# Changing a minibinder against a DUF1033 family protein

The surface this binder covers on its target, a DUF1033 family protein, mixes exposed aromatic side chains with many acidic ones, spread over loops, helices and strands. The binder has 94 residues. All structures and binding effects described here are computed, and none is measured.

Target sequence: MYEVITIRTEYEGWWLFDDLWDYVTELNRFSTLEETEIYYNEQLNKLRKKFKNELVGKYNIHAFYNNCELIYCEDCDDDIQIFHSLIVFKDKQVITMEL

Starting binder: GKISVLLKDANGKYTMVVIDRKKGFSRVLFGDDVEDPDEVKELARRIFEVVREYFPGIKKKKAIPRIPIEKILEKKELPVVKNLEELREFLKSR

Computed backbone of the complex, before any changes:
Amino acid sequence: MYEVITIRTEYEGWWLFDDLWDYVTELNRFSTLEETEIYYNEQLNKLRKKFKNELVGKYNIHAFYNNCELIYCEDCDDDIQIFHSLIVFKDKQVITMEL
Amino acid sequence: GKISVLLKDANGKYTMVVIDRKKGFSRVLFGDDVEDPDEVKELARRIFEVVREYFPGIKKKKAIPRIPIEKILEKKELPVVKNLEELREFLKSR
Repeated sequence: MYEVITIRTEYEGWWLFDDLWDYVTELNRFSTLEETEIYYNEQLNKLRKKFKNELVGKYNIHAFYNNCELIYCEDCDDDIQIFHSLIVFKDKQVITMEL
Repeated sequence: GKISVLLKDANGKYTMVVIDRKKGFSRVLFGDDVEDPDEVKELARRIFEVVREYFPGIKKKKAIPRIPIEKILEKKELPVVKNLEELREFLKSR
């Protein structure tokens, strides 16, 4: 079972905190890697059209943001950046997508 | 009621520990120079174990990576400790 998710978090998605599933904004499931790769690339293109900034980190996870999408962090006494990250799982384990 | 302290490691990386005794939570915040998610999670866990030793019943809030610690330091002067043992000694005096 492959799952392709987008999460909206106060950090880049590659941090993989245990509660990340609480912040899922989009989710699709596939039985094959081929279907998963097709959808994943479509989602990358969609996110690149929607967001001006893109970072790539651990596990080749892509995080997208617009500079103006901020949230106040009371504990920080400052605004922090909101990220939208595309993550792929196989059987609930993160996997690296090469393209 | 709020205690804030900086942990500065041997590589000069800062981690901020916030303890709000009135609201009953603690939180760990990492600076923007952290690199390894597994090390971040492990350090946050170890910090919480130290905090719980001195403040039983305190709840853990989710850690925040990549916060602007340098910007926070421009606004505030915070105590600094160099390791978990110094953190323990700092909390013992509180």

Each mutant is compared with the parent sequence, meaning the best design so far. Changes are always in the binder.

## Binder helices, strands and loops

V40Y enlarges a side chain in helix 1. The starting binder has no reliable placement on the target, so no contacts can be assigned to Val40 or its other residues. Predicted affinity is about the same, and the placement stays uncertain.

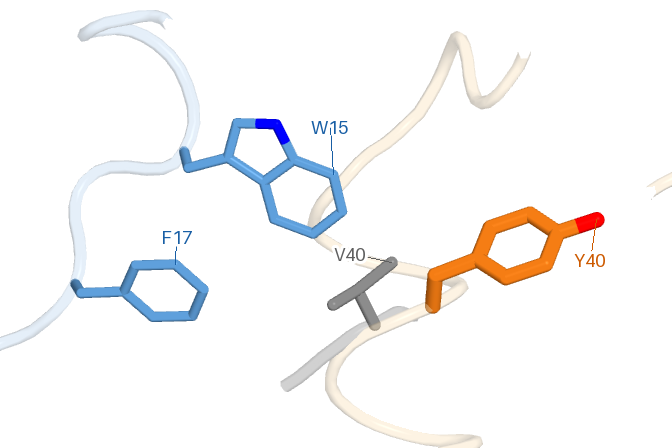
V40Y near target Trp15 and Phe17, with the old side chain gray, the new one orange and target residues blue. In every panel, a dashed line is a polar contact in that particular model; a bond that most other predictions lack is treated as absent in the text.

P65D replaces a rigid proline in strand 4 with an acid. The mutant is predicted to bind more weakly. Its position is unresolved too, though an extra negative charge may suit this acidic surface poorly.

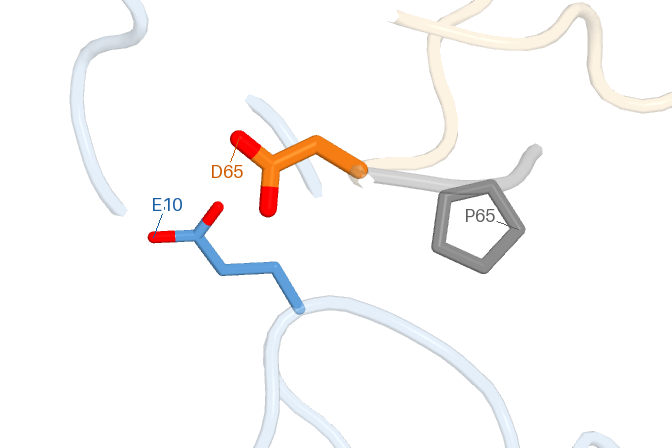
P65D near target Glu10, with the old binder laid onto the new pose.

M16N makes a strand 2 residue polar, while K71R keeps a positive charge in helix 2. Together they are expected to hurt. No trustworthy interface emerges, and their effects cannot be separated.

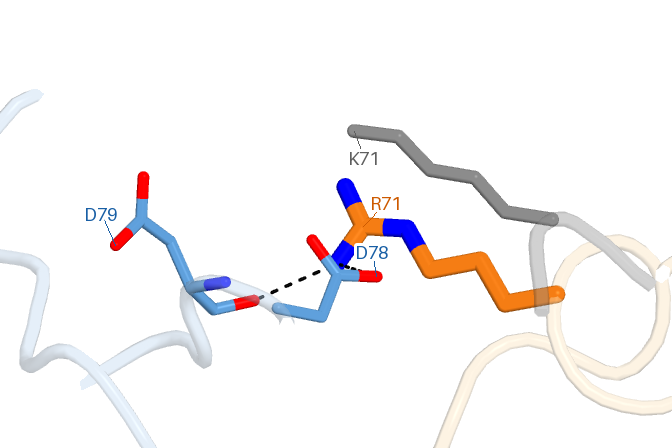
K71R with target Asp78 and Asp79.

I64S trades a branched hydrophobic residue in strand 4 for a small polar one. The modelled interaction is essentially unchanged, and the binder's location remains in doubt.

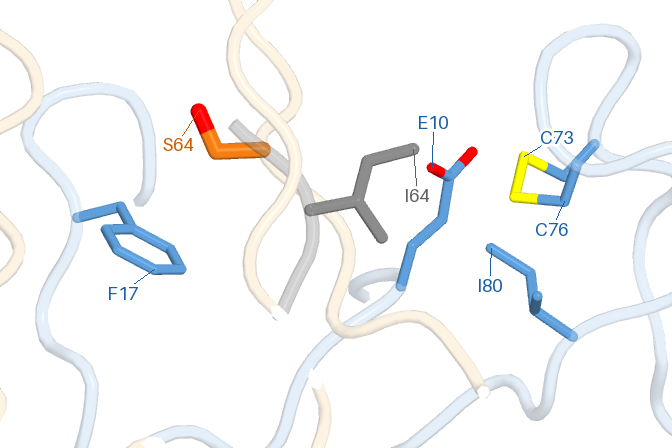
I64S with target Glu10, Phe17, Cys73, Cys76 and Ile80.

R66E reverses the charge of a loop residue. This is predicted to diminish binding. Repulsion from the target's acids is plausible, but there are no dependable contacts to confirm it.

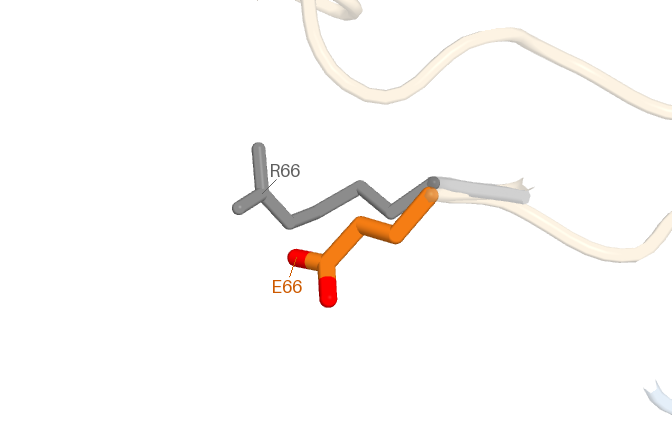
R66E, with the old binder laid onto the new pose and no target residue close enough to draw.

K75A and K76Y remove adjacent lysines, from helix 2 and the following loop. Predicted affinity is lower. The complex remains ill defined, so lost positive charge is only a possible cause.

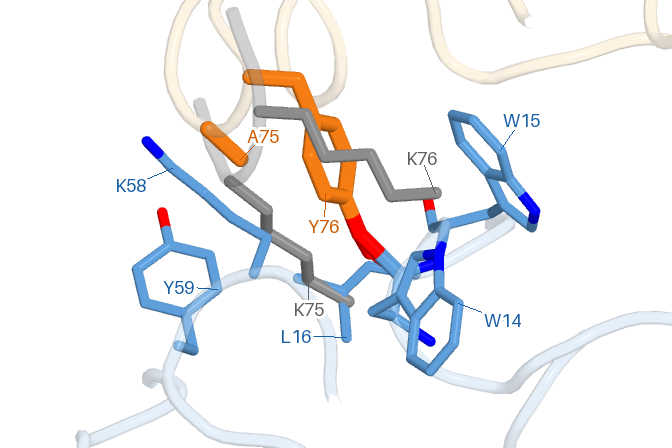
K75A and K76Y with target Trp14, Trp15, Leu16, Lys58 and Tyr59, the old binder laid onto the new pose.

D36N neutralizes an acid in the loop before helix 1. Predicted binding holds level. Asn36 grazes the target's Trp15, apparently too lightly to matter.

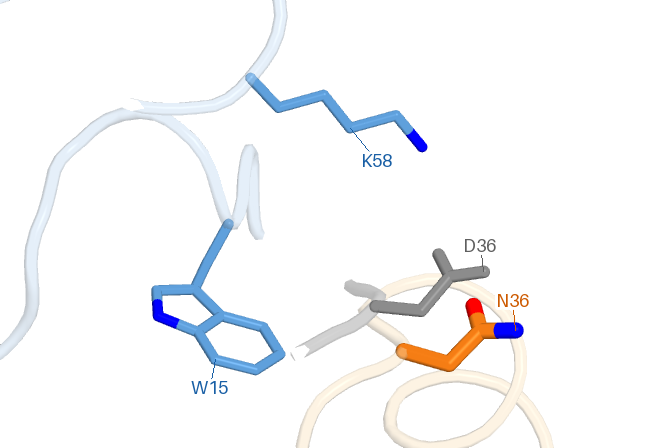
D36N with target Trp15 and Lys58.

R66Y puts an uncharged aromatic ring in place of the loop arginine. The modelled interaction gets weaker, with no settled pose. Both substitutions here remove a positive charge, which may be their shared cost. The starting binder is still the parent sequence.

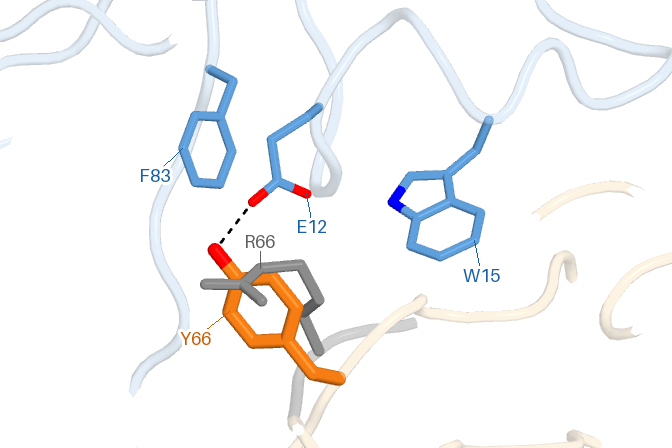
R66Y with target Glu12, Trp15 and Phe83.

## The binder's sheet and loops

L29Y in strand 3 comes with E77N in a loop, at two positions with no assignable contacts. This mutant is predicted to bind more tightly and becomes the parent sequence. The binder now has a defined placement: its Tyr29 lies against the target's Cys73, Asp75 and Cys76 and hydrogen-bonds to Asp75. A ring with a hydroxyl suits this mix of sulfur atoms and carboxylate. Asn77 makes no lasting contact, but losing an acid could also contribute.

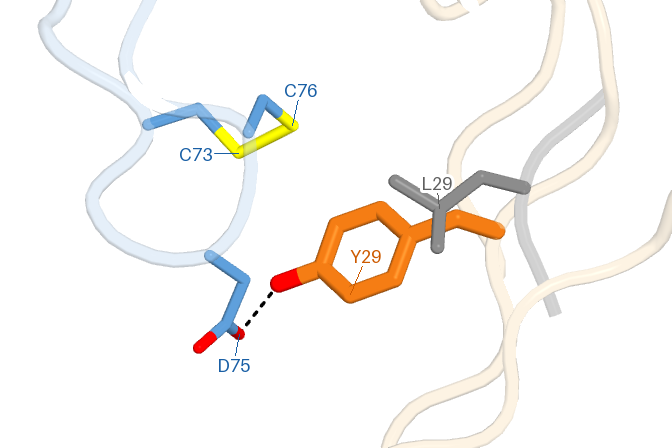
L29Y with target Cys73, Asp75 and Cys76.

Y29R exchanges that ring, with its packing and hydrogen bond, for a flexible cation. The change is expected to hurt, and the placement becomes uncertain again. Since the binder's Asn77 is still present, tyrosine itself appears important, and a charge opposite to the target's Asp75 is no substitute.

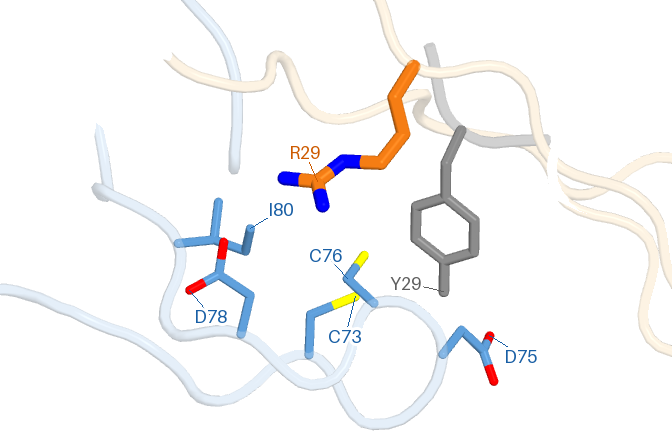
Y29R with target Cys73, Asp75, Cys76, Asp78 and Ile80.

V18H and R66Y come together. The binder's Val18, in strand 2, rests on target Asp75, while its Arg66 forms a salt bridge with target Glu12 and leans on Trp15. Predicted affinity is much lower, and the defined pose disappears. Tyrosine cannot keep the salt bridge and histidine may fit the valine's space poorly, but their shares of the loss are unknown.

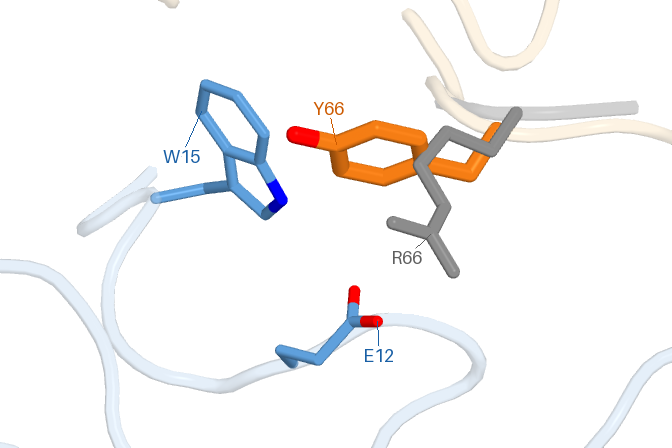
R66Y with target Glu12 and Trp15.

## Helix 1 and the strands

P37K replaces a helix 1 proline that touches target Trp15 and Lys58. Predicted binding hardly shifts, so the parent sequence stays. Lys37 keeps only the Trp15 contact. Elsewhere, binder Lys23 pairs with target Glu74, and binder Arg66 gains packing on Glu12 and a backbone hydrogen bond with Glu10, perhaps offsetting the loss.

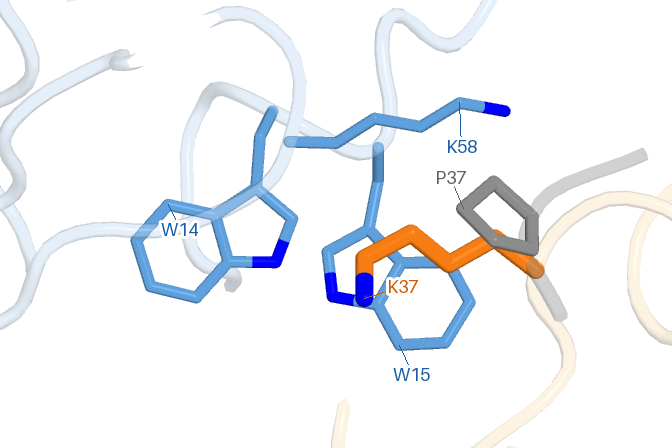
P37K with target Trp14, Trp15 and Lys58.

M16F changes a strand 2 methionine that lies against target Asp75. It is predicted to boost binding greatly, and the new parent sequence carries it. Phe16 touches the same aspartate, so the contact differences lie elsewhere. Binder Asp36 and Asp38 gain salt bridges to target Lys58, and binder Pro37 reaches target Trp14. Binder Lys41 loses target Phe17, and binder Lys75 loses a hydrogen bond to the target's Asp77 backbone. The stiffer ring may seat the whole binder better, though its own contact does not explain so large a gain.

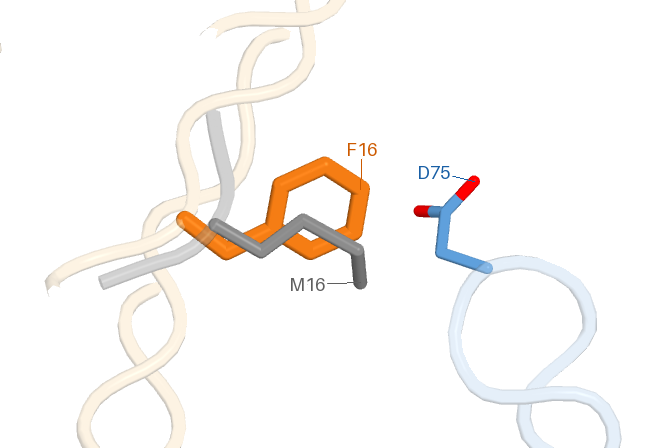
M16F with target Asp75.

V40Y returns in this background, where the binder's Val40 nestles against target Trp15 and Phe17. The modelled interaction gets much weaker. Tyr40 makes no consistent target contact. Binder Phe30 and Lys41 find new contacts, but Pro37 leaves target Trp14, Asp38 loses its hydrogen bond to target Tyr59, and Lys41 stops packing on target Leu16. Tyrosine is probably too bulky here, a cost that the poorly placed starting binder may have hidden.

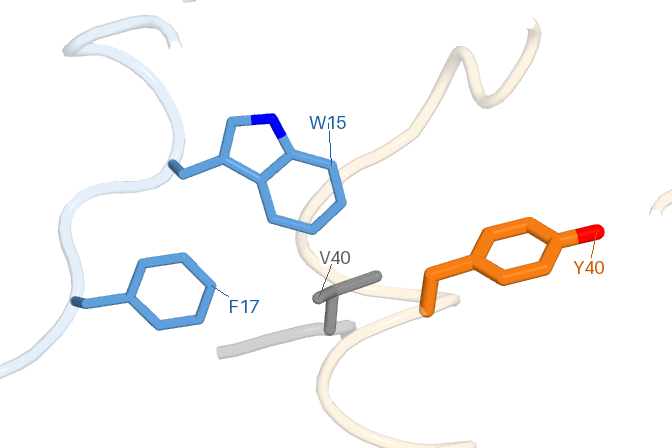
V40Y with target Trp15 and Phe17.

K62R and P65S both alter strand 4. The binder's Lys62 touches target Tyr23 and forms a salt bridge with Glu10, while its Pro65 sits among target Tyr11, Trp15 and Phe17. The mutant is predicted to bind far more weakly. Arg62 only hydrogen-bonds to Tyr23. Ser65 still touches Trp15 and hydrogen-bonds to it and Glu12, but loses the other two rings. Binder Asp38 also loses its salt bridge to target Lys58. The new hydrogen bonds seem poor compensation for lost packing and ion pairs, though either change could be responsible.

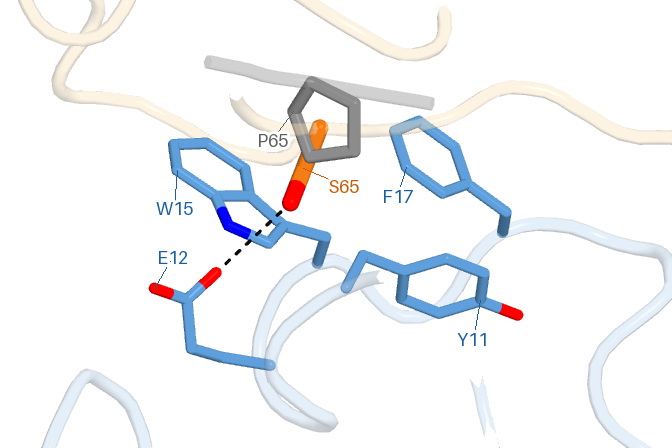
P65S with target Tyr11, Glu12, Trp15 and Phe17.

## The two helices and strand 3

I72V removes one carbon from a helix 2 side chain resting on target Cys76. Predicted affinity is lower. Val72 scarcely reaches the cysteine. Binder Lys75 regains its backbone hydrogen bond, but binder Phe30 and Ala44 lose target Phe17, and binder Ile64 loses target Glu10. Isoleucine's extra reach probably steadies the wider interface.

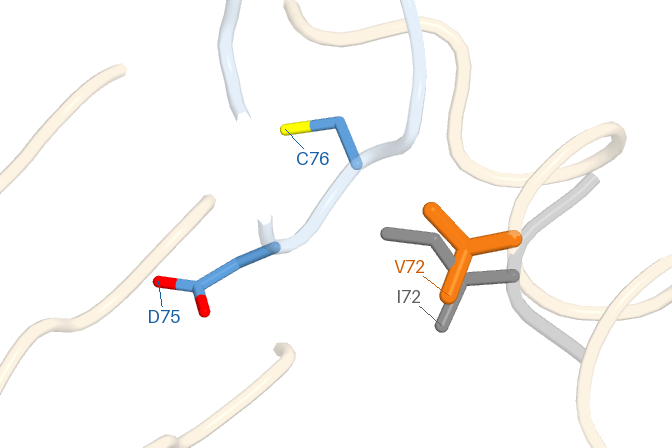
I72V with target Asp75 and Cys76.

F25E puts an acid in strand 3, replacing a phenylalanine with no persistent target contact. The change is expected to help and joins the parent sequence. Glu25 stays clear of the target too, while binder Lys76 gains a hydrogen bond to the target's Asp75 backbone. The effect is presumably indirect, and the contacts leave it largely unexplained.

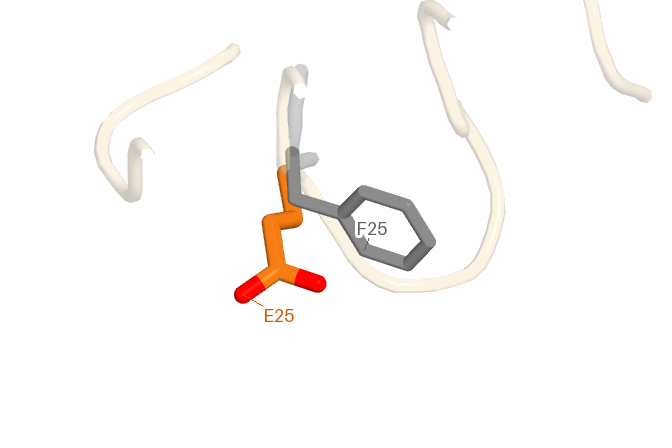
F25E, with no target residue close enough to draw.

Y54F removes a hydroxyl from a helix 1 residue that has no regular contact with the target. Predicted affinity stays much the same, and the change is not kept. Phe54 is likewise off the interface.

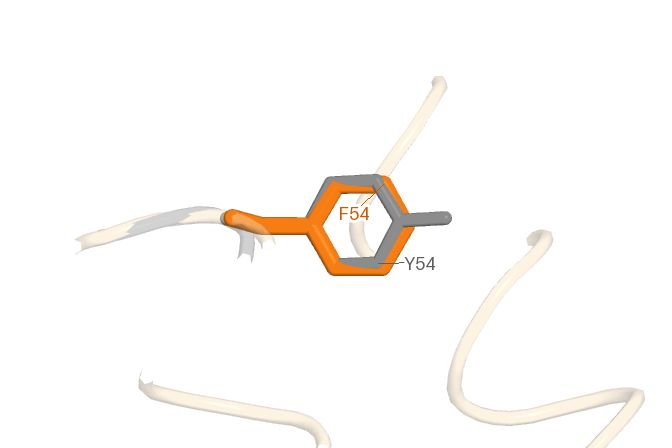
Y54F, with no target residue near enough to show.

## What the target wants

The best design carries M16F, F25E, L29Y and E77N. It is predicted to bind far more tightly than the starting binder, through a confidently modelled interface.

Final binder: GKISVLLKDANGKYTFVVIDRKKGESRVYFGDDVEDPDEVKELARRIFEVVREYFPGIKKKKAIPRIPIEKILEKKNLPVVKNLEELREFLKSR

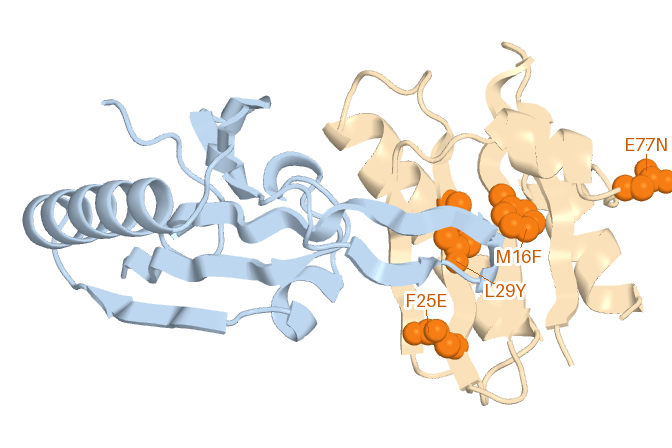
The final complex, with the target pale blue, the binder pale orange and side chains that differ from the start as orange spheres.

The predictions favor close packing on two target patches. Around the target's Cys73, Asp75 and Cys76, they favor binder tyrosine at 29, phenylalanine at 16 and isoleucine at 72, with Val18 alongside. The target's Trp15 and Phe17 take compact nonpolar partners, notably binder Val40 and Pro65.

Matched charges surround these patches in the model. Binder Lys62 and Arg66 meet target Glu10 and Glu12, Lys2 and Arg27 meet target Asp75, Lys41 and Arg45 meet target Asp18, and Lys71 and Lys75 meet target Asp78 and Asp77. The target's Lys58 instead takes acids, binder Asp36 and Asp38. Many of these pairs were never tested individually. Away from the interface, glutamate is favored over phenylalanine at binder position 25.

The predictions argue against a bulky ring at binder position 40, a shorter side chain at 72, an acid at 65, arginine in place of Tyr29, and removing the positive charge at 66.